# Substitutions in a nanobody against an actinomycete tRNA adenosine deaminase-associated protein

The target, a tRNA adenosine deaminase-associated protein from Actinomycetes (possibly one domain of it): MDLDAAIAALRAQRSTGAVLGLLDVDDEFFVLIRPSAGGVRLLISDAVAALDYDIAADVLDLLRVELPPDDDALDDAWPEGDLGIVADLGLPADELEILVSDLELYPDEQLDTIARRCGFAAALDELVGS

The starting binder, a 118-residue nanobody: QVQLVESGGGLVQPGGSLRLSCAASGFTFSGSVMNWYRQVPGQGLEWVTSISPGGKTYYADSVKGRFTVSRDNPKSTVSLQMNSLKPEDTGVYYCMAMGTDELIILHWGQGTQVTVSS

This is the structural model for those sequences.
């Protein structure tokens, strides 16, 4: 998946209600994407994935984030982006921050929690669990 | 150009029935999971029911046996038949579409008000 293609797909849609894009990349990390007037809101669960995945590197470029040069700082998963991205859908920014910063959770566990809090767990289980 | 337009809400007495409809356009309806949610004032969204592309249905315990979801893929519509309505069913009912592919796109409609009161 090309990030520019994903953003273009979201921007091409005119919705009268809320819209959320979700990318689950190889069960290694996820990206949340929301269209906004003149731009896009982004959250990546693990910025260190930019070392291995072009799409993650592209997310960091849009967020204007550079990875630190210290290899020790790159050992653990590290979220970046808009922590308020799903606040209007039922998961406040401070709670999302705790969730995505919890190193004891795998990305699929973090996604499951987001889906439960935002009310789409059943639909997500149908698409990805089947 | 994605649109989800809910209709069929209204005022009904306890024990009554309503049929909600959601007209969808602008995306591949037949491949999407379609969902109904409701929002009680002062509370978050509550999942009510889902229907898969193949027509398999899922219900929250609070509505099981009283509500029936269905879809008409040629007409790009999903319907919710609500029977034996209770005051606790009062809320704004939203249709939600969940797309497929690598990019999963979720769309919510604008809602239709259901009020169950004497």
């Amino acid at each position: 998946m090309d990030l520019d293609a994903a953003i273009a797909a979201l921007r091409a849609q005119r919705s009268t209600g809320a819209v959320l894009g979700l990318l689950d990349v190889d069960d290694e990390f996820f990206v949340l994407i929301r269209p906004s007037a003149g731009g896009v809101r982004l959250l990546i669960s693990d910025a260190v994935a930019a070392l291995d995945y072009d799409i993650a590197a592209d997310v960091l470029d849009l967020l204007r984030v550079e990875l630190p040069p210290d290899d020790d700082a790159l050992d653990d998963a590290w979220p970046e982006g808009d922590l308020g991205i799903v606040a209007d859908l039922g998961l406040p920014a401070d709670e999302l921050e705790i969730l995505v910063s919890d190193l004891e959770l795998y990305p699929d566990e973090q996604l499951d929690t987001i889906a439960r809090r935002c009310g789409f767990a059943a639909a997500l289980d149908e698409l990805v669990g089947s | 150009q994605v649109q989800l337009v809910e209709s069929g809400g209204g005022l009904v007495q306890p024990g009554g029935s309503l049929r909600l409809s959601c007209a969808a356009s602008g995306f591949t309806f037949s491949g999407s999971v379609m969902n109904w949610y409701r929002q009680v004032p002062g509370q978050g969204l509550e999942w009510v029911t889902s229907i898969s592309p193949g027509g398999k249905t899922y219900y929250a315990d609070s509505v099981k046996g009283r509500f029936t979801v269905s879809r008409d893929n040629p007409k790009s519509t999903v319907s919710l038949q609500m029977n034996s309505l209770k005051p606790e069913d009062t809320g704004v009912y939203y249709c939600m579409a969940m797309g497929t592919d690598e990019l999963i796109i979720l769309h919510w409609g604008q809602g239709t008000q259901v009020t169950v009161s004497s």

Residues are numbered sequentially along each chain, not by an antibody scheme. All structures and binding effects here were computed, not measured.

The site was largely hydrophobic: a target strand, Val19 to Leu23, flanked by helices bearing Leu10 and Gln13 on one side and Phe120 to Val128 on the other. The binder's third variable loop, CDR3, ran along that strand, with Ile104, Leu106 and framework Trp108 making backbone hydrogen bonds to target Leu22, Leu20 and Ala18.

## p.Ile105Arg/p.Leu106Gly

Binder Ile105 lay against target Leu10 and Gln13, and binder Leu106 against target Leu20 and Phe120. Carrying p.Ile105Arg/p.Leu106Gly, the binder was predicted to attach far less firmly than the starting design. No reliable pose emerged. Adding charge and removing a hydrophobic side chain may both have undermined the strand pairing.

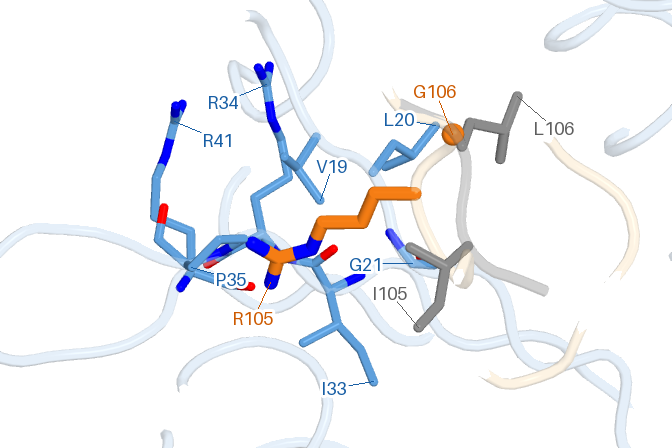
Substitutions p.Ile105Arg/p.Leu106Gly overlaid on the earlier pose, with old side chains gray, new ones orange and target residues, including Val19 and Leu20, blue. Each close-up shows one of several predicted models, with close polar atoms joined by dashes; the discussion ignores those that don't recur across predictions.

## p.Ser50Asp/p.His107Asp

Binder Ser50, in CDR2, grazed target Ala122 and Ala123, while binder His107 hydrogen-bonded to target Gln13 and touched Val19. Predicted affinity following p.Ser50Asp/p.His107Asp turned out far lower. The candidate could not be placed with confidence; carboxylates are plausibly costly to bury here.

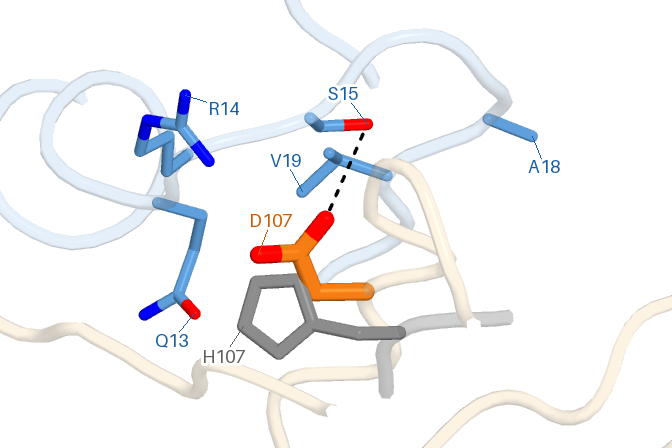
Substitution p.His107Asp near target Gln13 and Val19.

## p.Met98His/p.Leu103Phe

In CDR3, Met98 contacted target Phe120, Ala123, Leu124 and Leu127, while binder Leu103 met target Met1, Ala6, Gly21 and Leu23. Together, the substitutions disfavored modelled binding. Histidine hydrogen-bonded to the target's Gly119 backbone but kept only Phe120 of its old partners, and phenylalanine touched target Ala6, Leu10 and Leu23. Lost helix packing may have contributed.

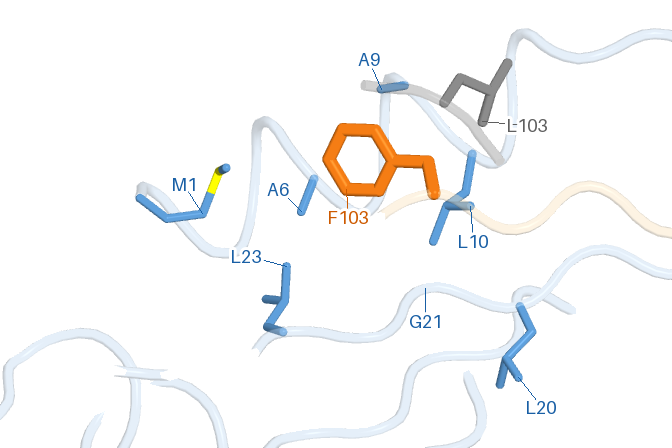
Substitution p.Leu103Phe near target Ala6, Leu10 and Leu23, with the old binder overlaid on the new pose.

## p.Ile104Phe

Binder Ile104 rested on target Leu22 and Leu127. Per the model, binding after p.Ile104Phe moved downward. The ring additionally reached target Leu124 and Val128, but binder His107 lost target Val19 and binder Trp108 lost target Phe120. Extra bulk perhaps unseated the rest of the strand.

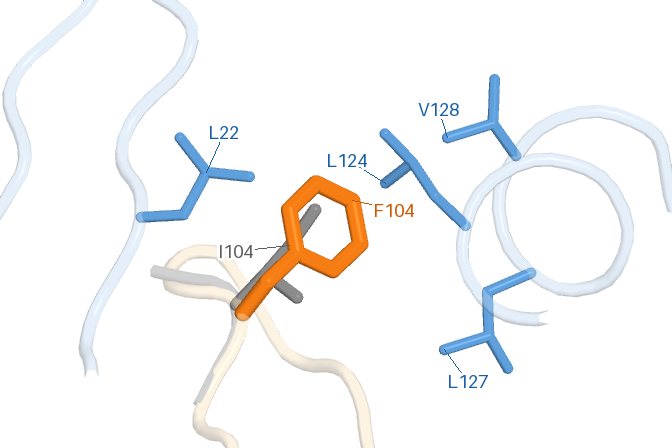
Substitution p.Ile104Phe among target Leu22, Leu124, Leu127 and Val128.

## p.Met98Leu/p.Leu106Met

Binder Met98 and Leu106 shared target Phe120. With p.Met98Leu/p.Leu106Met, the computed association seemed to hold, and the starting design stayed. Methionine preserved the contacts at 106, while leucine at 98 kept target Phe120 and Ala123. Similarly sized hydrophobic residues were apparently tolerated.

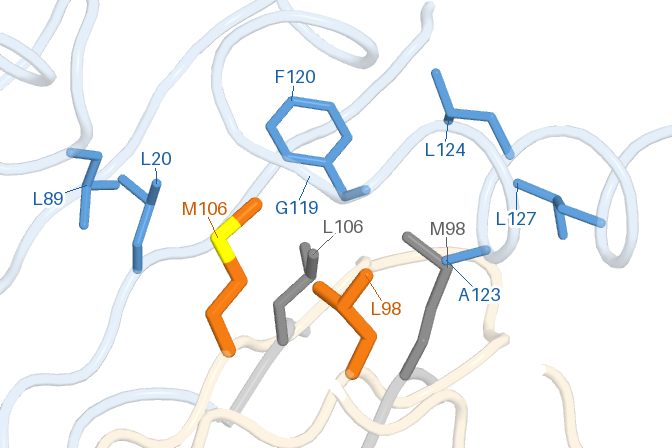
Substitutions p.Met98Leu/p.Leu106Met around target Leu20, Phe120 and Ala123.

## p.Glu102Ser/p.Ile105Tyr

Binder Glu102, in CDR3, touched target Met1 and hydrogen-bonded to its backbone; binder Ile105 faced target Leu10 and Gln13. After both substitutions, the binder was expected to hold on far more loosely than the best design so far. No dependable pose resulted, possibly because tyrosine crowded the helix.

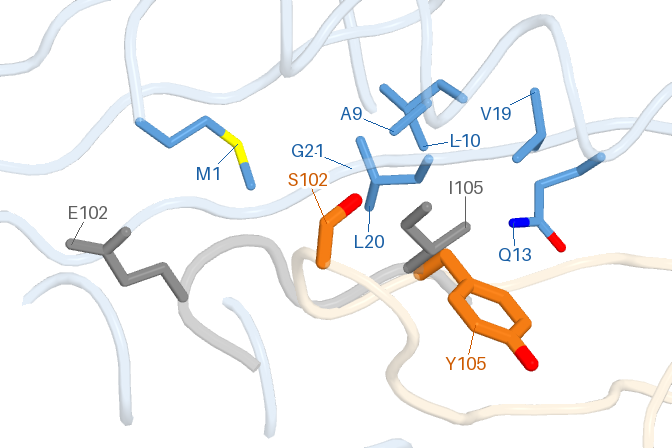
Substitutions p.Glu102Ser/p.Ile105Tyr near target Met1, Leu10 and Gln13.

## p.Ile105Val

This candidate shortened binder Ile105, beside target Leu10 and Gln13, by one carbon. Carrying p.Ile105Val, the binder was predicted to attach about as firmly, and the substitution was not kept. Valine retained only target Leu10, suggesting that packing against Gln13 from here was dispensable.

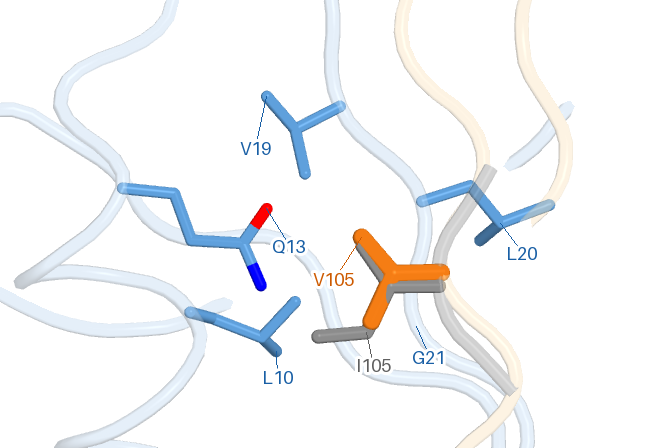
Substitution p.Ile105Val beside target Leu10 and Gln13.

## p.Thr100Arg/p.Glu102Gly

In CDR3, Thr100 leaned on target Leu127, and binder Glu102 on target Met1. Computed affinity following p.Thr100Arg/p.Glu102Gly turned out higher, making this the best design so far. Both new residues only brushed the target, so contacts did not explain the gain. Less negative charge near an acidic target, or a more flexible loop, might have helped.

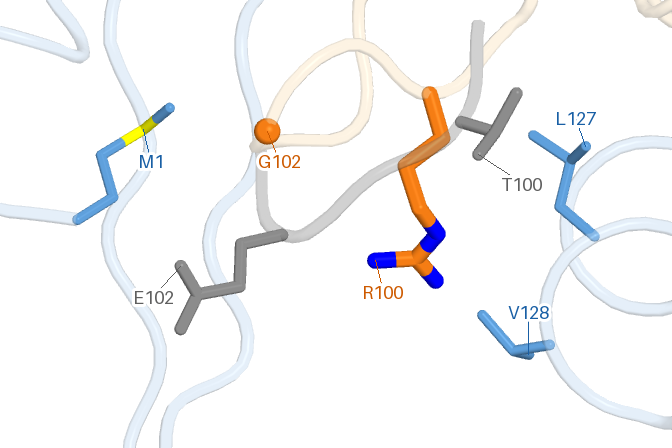
Substitutions p.Thr100Arg/p.Glu102Gly near target Met1, Leu127 and Val128.

## p.Met98Phe/p.Leu103Val

Binder Met98 spanned the target helix from Phe120 to Leu127, and binder Leu103 now touched target Met1, Ala6, Leu10 and Gly21 to Leu23. The two substitutions strongly disfavored predicted binding. With no trustworthy pose, an oversized ring and an undersized valine were both possible causes.

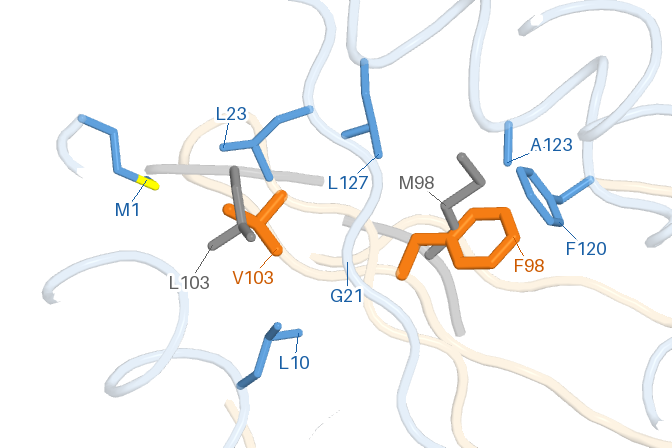
Substitutions p.Met98Phe/p.Leu103Val near target Leu10, Leu23, Phe120 and Leu127.

## p.Leu106Tyr

Binder Leu106 sat against target Leu20 and Phe120. Per the model, binding after p.Leu106Tyr moved sharply downward. No convincing pose was found. A large ring with a polar tip probably fitted this hydrophobic space poorly.

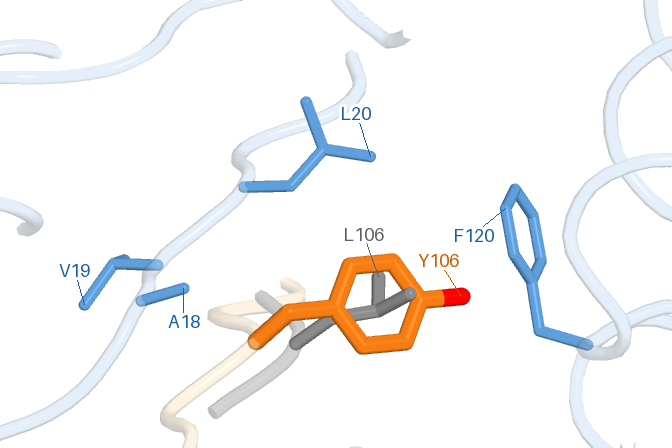
Substitution p.Leu106Tyr overlaid on the earlier pose, near target Leu20 and Phe120.

## p.Gly55Ser/p.Ile105Val

Binder Gly55, in CDR2, had no steady target contact; binder Ile105 still met target Leu10 and Gln13. With p.Gly55Ser/p.Ile105Val, the modelled association seemed to improve, and both were carried forward. Serine gained no steady contact, and valine kept only target Leu10. Valine alone had been neutral in the starting design, so serine or the altered loop may have mattered, but the contacts offered no explanation.

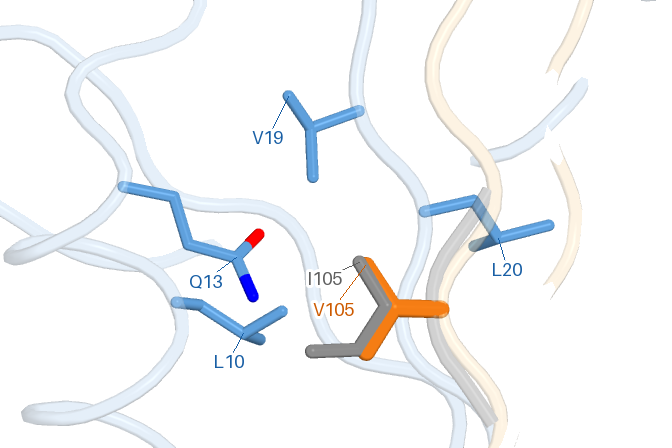
Substitution p.Ile105Val near target Leu10, Gln13 and Val19.

## p.Val33Ile/p.Leu103Phe

Binder Val33, in CDR1, touched target Ala123 and Leu127; binder Leu103 touched target Met1, Leu10, Gly21 and Leu23. After p.Val33Ile/p.Leu103Phe, the binder was expected to hold on more loosely than the best design so far. Isoleucine added target Glu126 and phenylalanine added target Ala6, Ala9 and Leu22, yet binder Leu106 lost its packing against target Leu20. The added bulk may have disturbed the central fit.

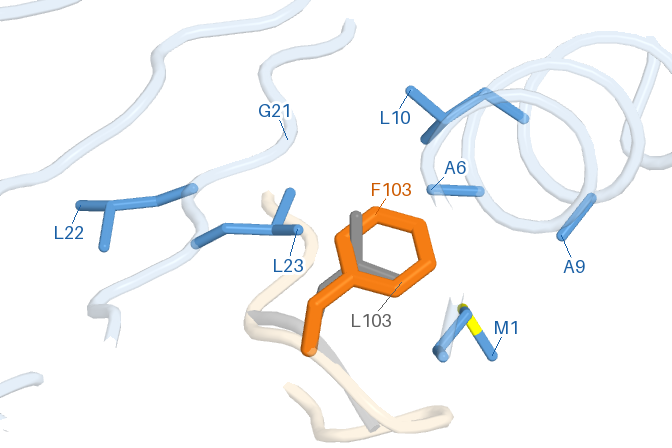
Substitution p.Leu103Phe among target Ala6, Ala9, Leu10 and Leu23.

## p.Gly102Glu

Binder Gly102 only skimmed target Met1 and Leu23. Predicted affinity following the reversion p.Gly102Glu turned out lower. Glutamate regained contact with target Met1, but presumably its charge or reduced backbone freedom cost more. This isolated a preference for glycine over glutamate.

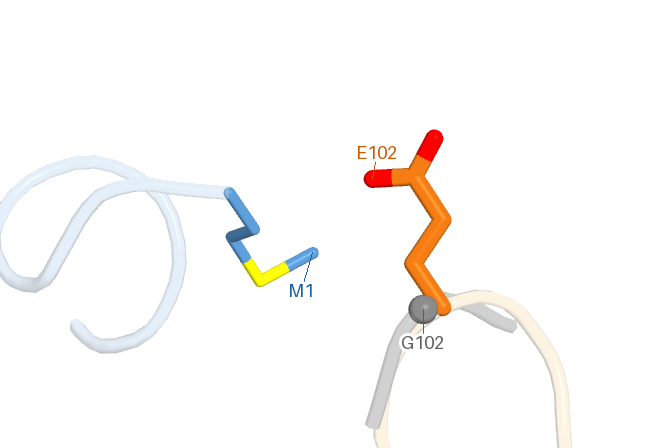
Substitution p.Gly102Glu beside target Met1.

## p.Tyr58Lys/p.Leu103Val

Binder Tyr58, in CDR2, lay against and hydrogen-bonded to target Glu126, while binder Leu103 bridged target Leu10 and the strand. The two substitutions strongly disfavored computed binding. Lysine formed a salt bridge with target Glu126, but valine reached only target Gly21. Lost hydrophobic packing likely outweighed the new ion pair, though neither substitution was tested alone.

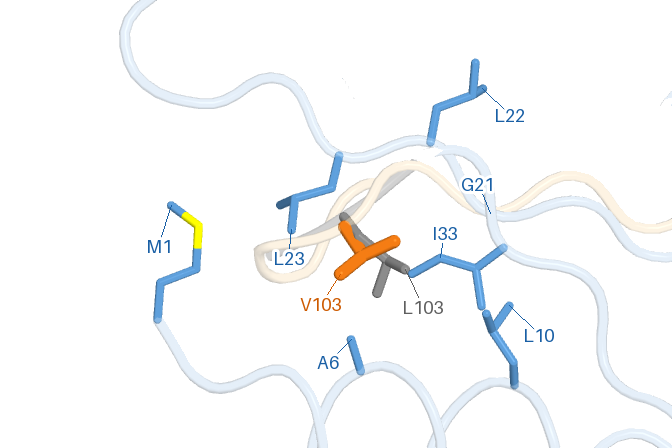
Substitution p.Leu103Val near target Leu10, Gly21 and Leu23.

## p.Gly99Tyr

Binder Gly99, in CDR3, scarcely reached target Leu127. Per the model, binding after p.Gly99Tyr moved upward, giving a new best design so far. Tyrosine only grazed target Gln13 and Leu127, while binder Tyr58 replaced Trp47 against target Ala122. Direct contacts explained little; the ring may have steadied the loop.

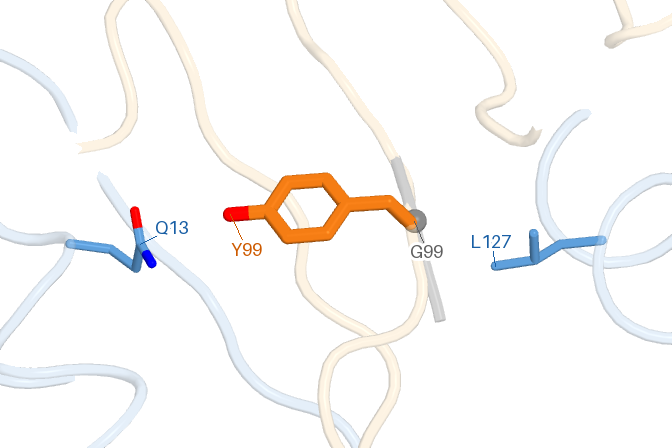
Substitution p.Gly99Tyr near target Gln13 and Leu127.

## p.Arg100Thr

Binder Arg100 now rested on target Leu127. With the reversion p.Arg100Thr, the predicted association seemed to hold, and arginine stayed. Threonine made the same contact, suggesting that Gly102 accounted for most of the earlier paired gain.

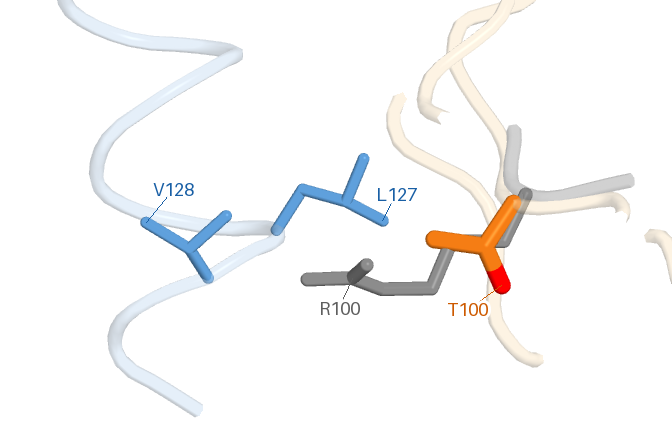
Substitution p.Arg100Thr beside target Leu127 and Val128.

## p.Gly102Ala/p.Leu106Phe

Binder Gly102 lay near target Met1 and Leu23, and binder Leu106 against target Leu20 and Phe120. After p.Gly102Ala/p.Leu106Phe, the binder was expected to hold on far more loosely. Alanine touched target Met1 and phenylalanine added target Leu22, but binder Tyr37 lost its hydrogen bond and packing with target Gly119. Crowding at 106 would agree with the tyrosine result, although alanine may have contributed.

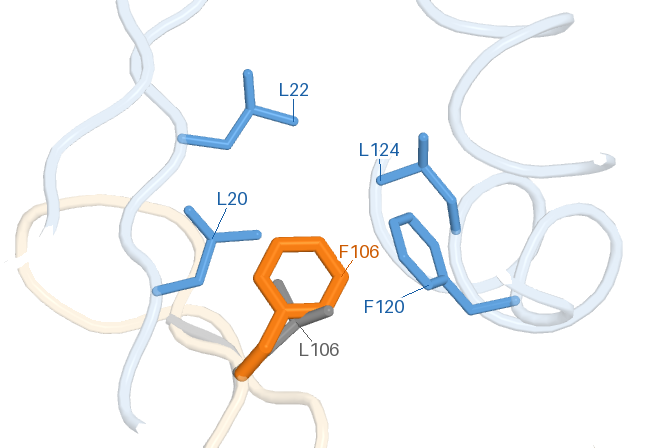
Substitution p.Leu106Phe among target Leu20, Leu22, Phe120 and Leu124.

## The final design and what this target wants

The best design overall carried p.Gly55Ser/p.Gly99Tyr/p.Thr100Arg/p.Glu102Gly/p.Ile105Val. It had a confidently modelled interface and was predicted to bind far better than the start.

Its sequence: QVQLVESGGGLVQPGGSLRLSCAASGFTFSGSVMNWYRQVPGQGLEWVTSISPGSKTYYADSVKGRFTVSRDNPKSTVSLQMNSLKPEDTGVYYCMAMYRDGLIVLHWGQGTQVTVSS

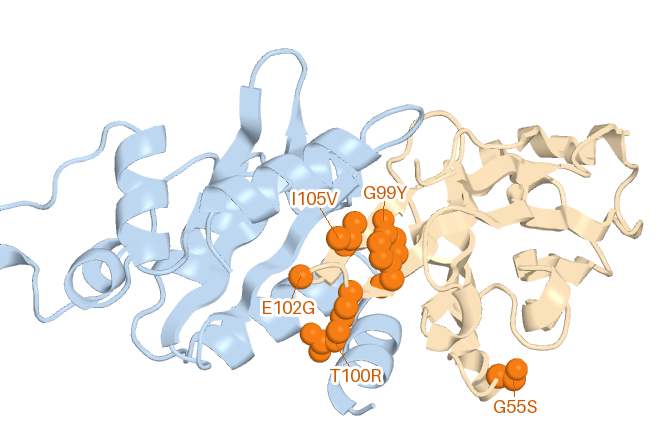
The final complex, with the target pale blue, the binder pale orange and side chains that differ from the start as orange spheres.

The predictions favored a CDR3 paired backbone to backbone with the target strand and lined with medium-sized, nonaromatic hydrophobic residues: Leu103, Ile104, isoleucine or valine at 105, and Leu106, with Met98 against the neighboring helix. Leucine at 98 and methionine at 106 were tolerated together. Around this core, binder Tyr37, Tyr58 and Trp108 supplied hydrogen bonds, and binder His107 covered target Gln13 and Val19.

The clearest predicted gains lay at the edge of the interface, with glycine at binder position 102 and tyrosine at 99; position 100 accepted arginine or threonine. The predictions disfavored phenylalanine at 104, tyrosine at 106 and glutamate at 102. Paired substitutions also cautioned against rings at 98, 103 or 105, valine at 103, and charge at 50, 105 or 107. More contacts alone did not mean better predicted binding.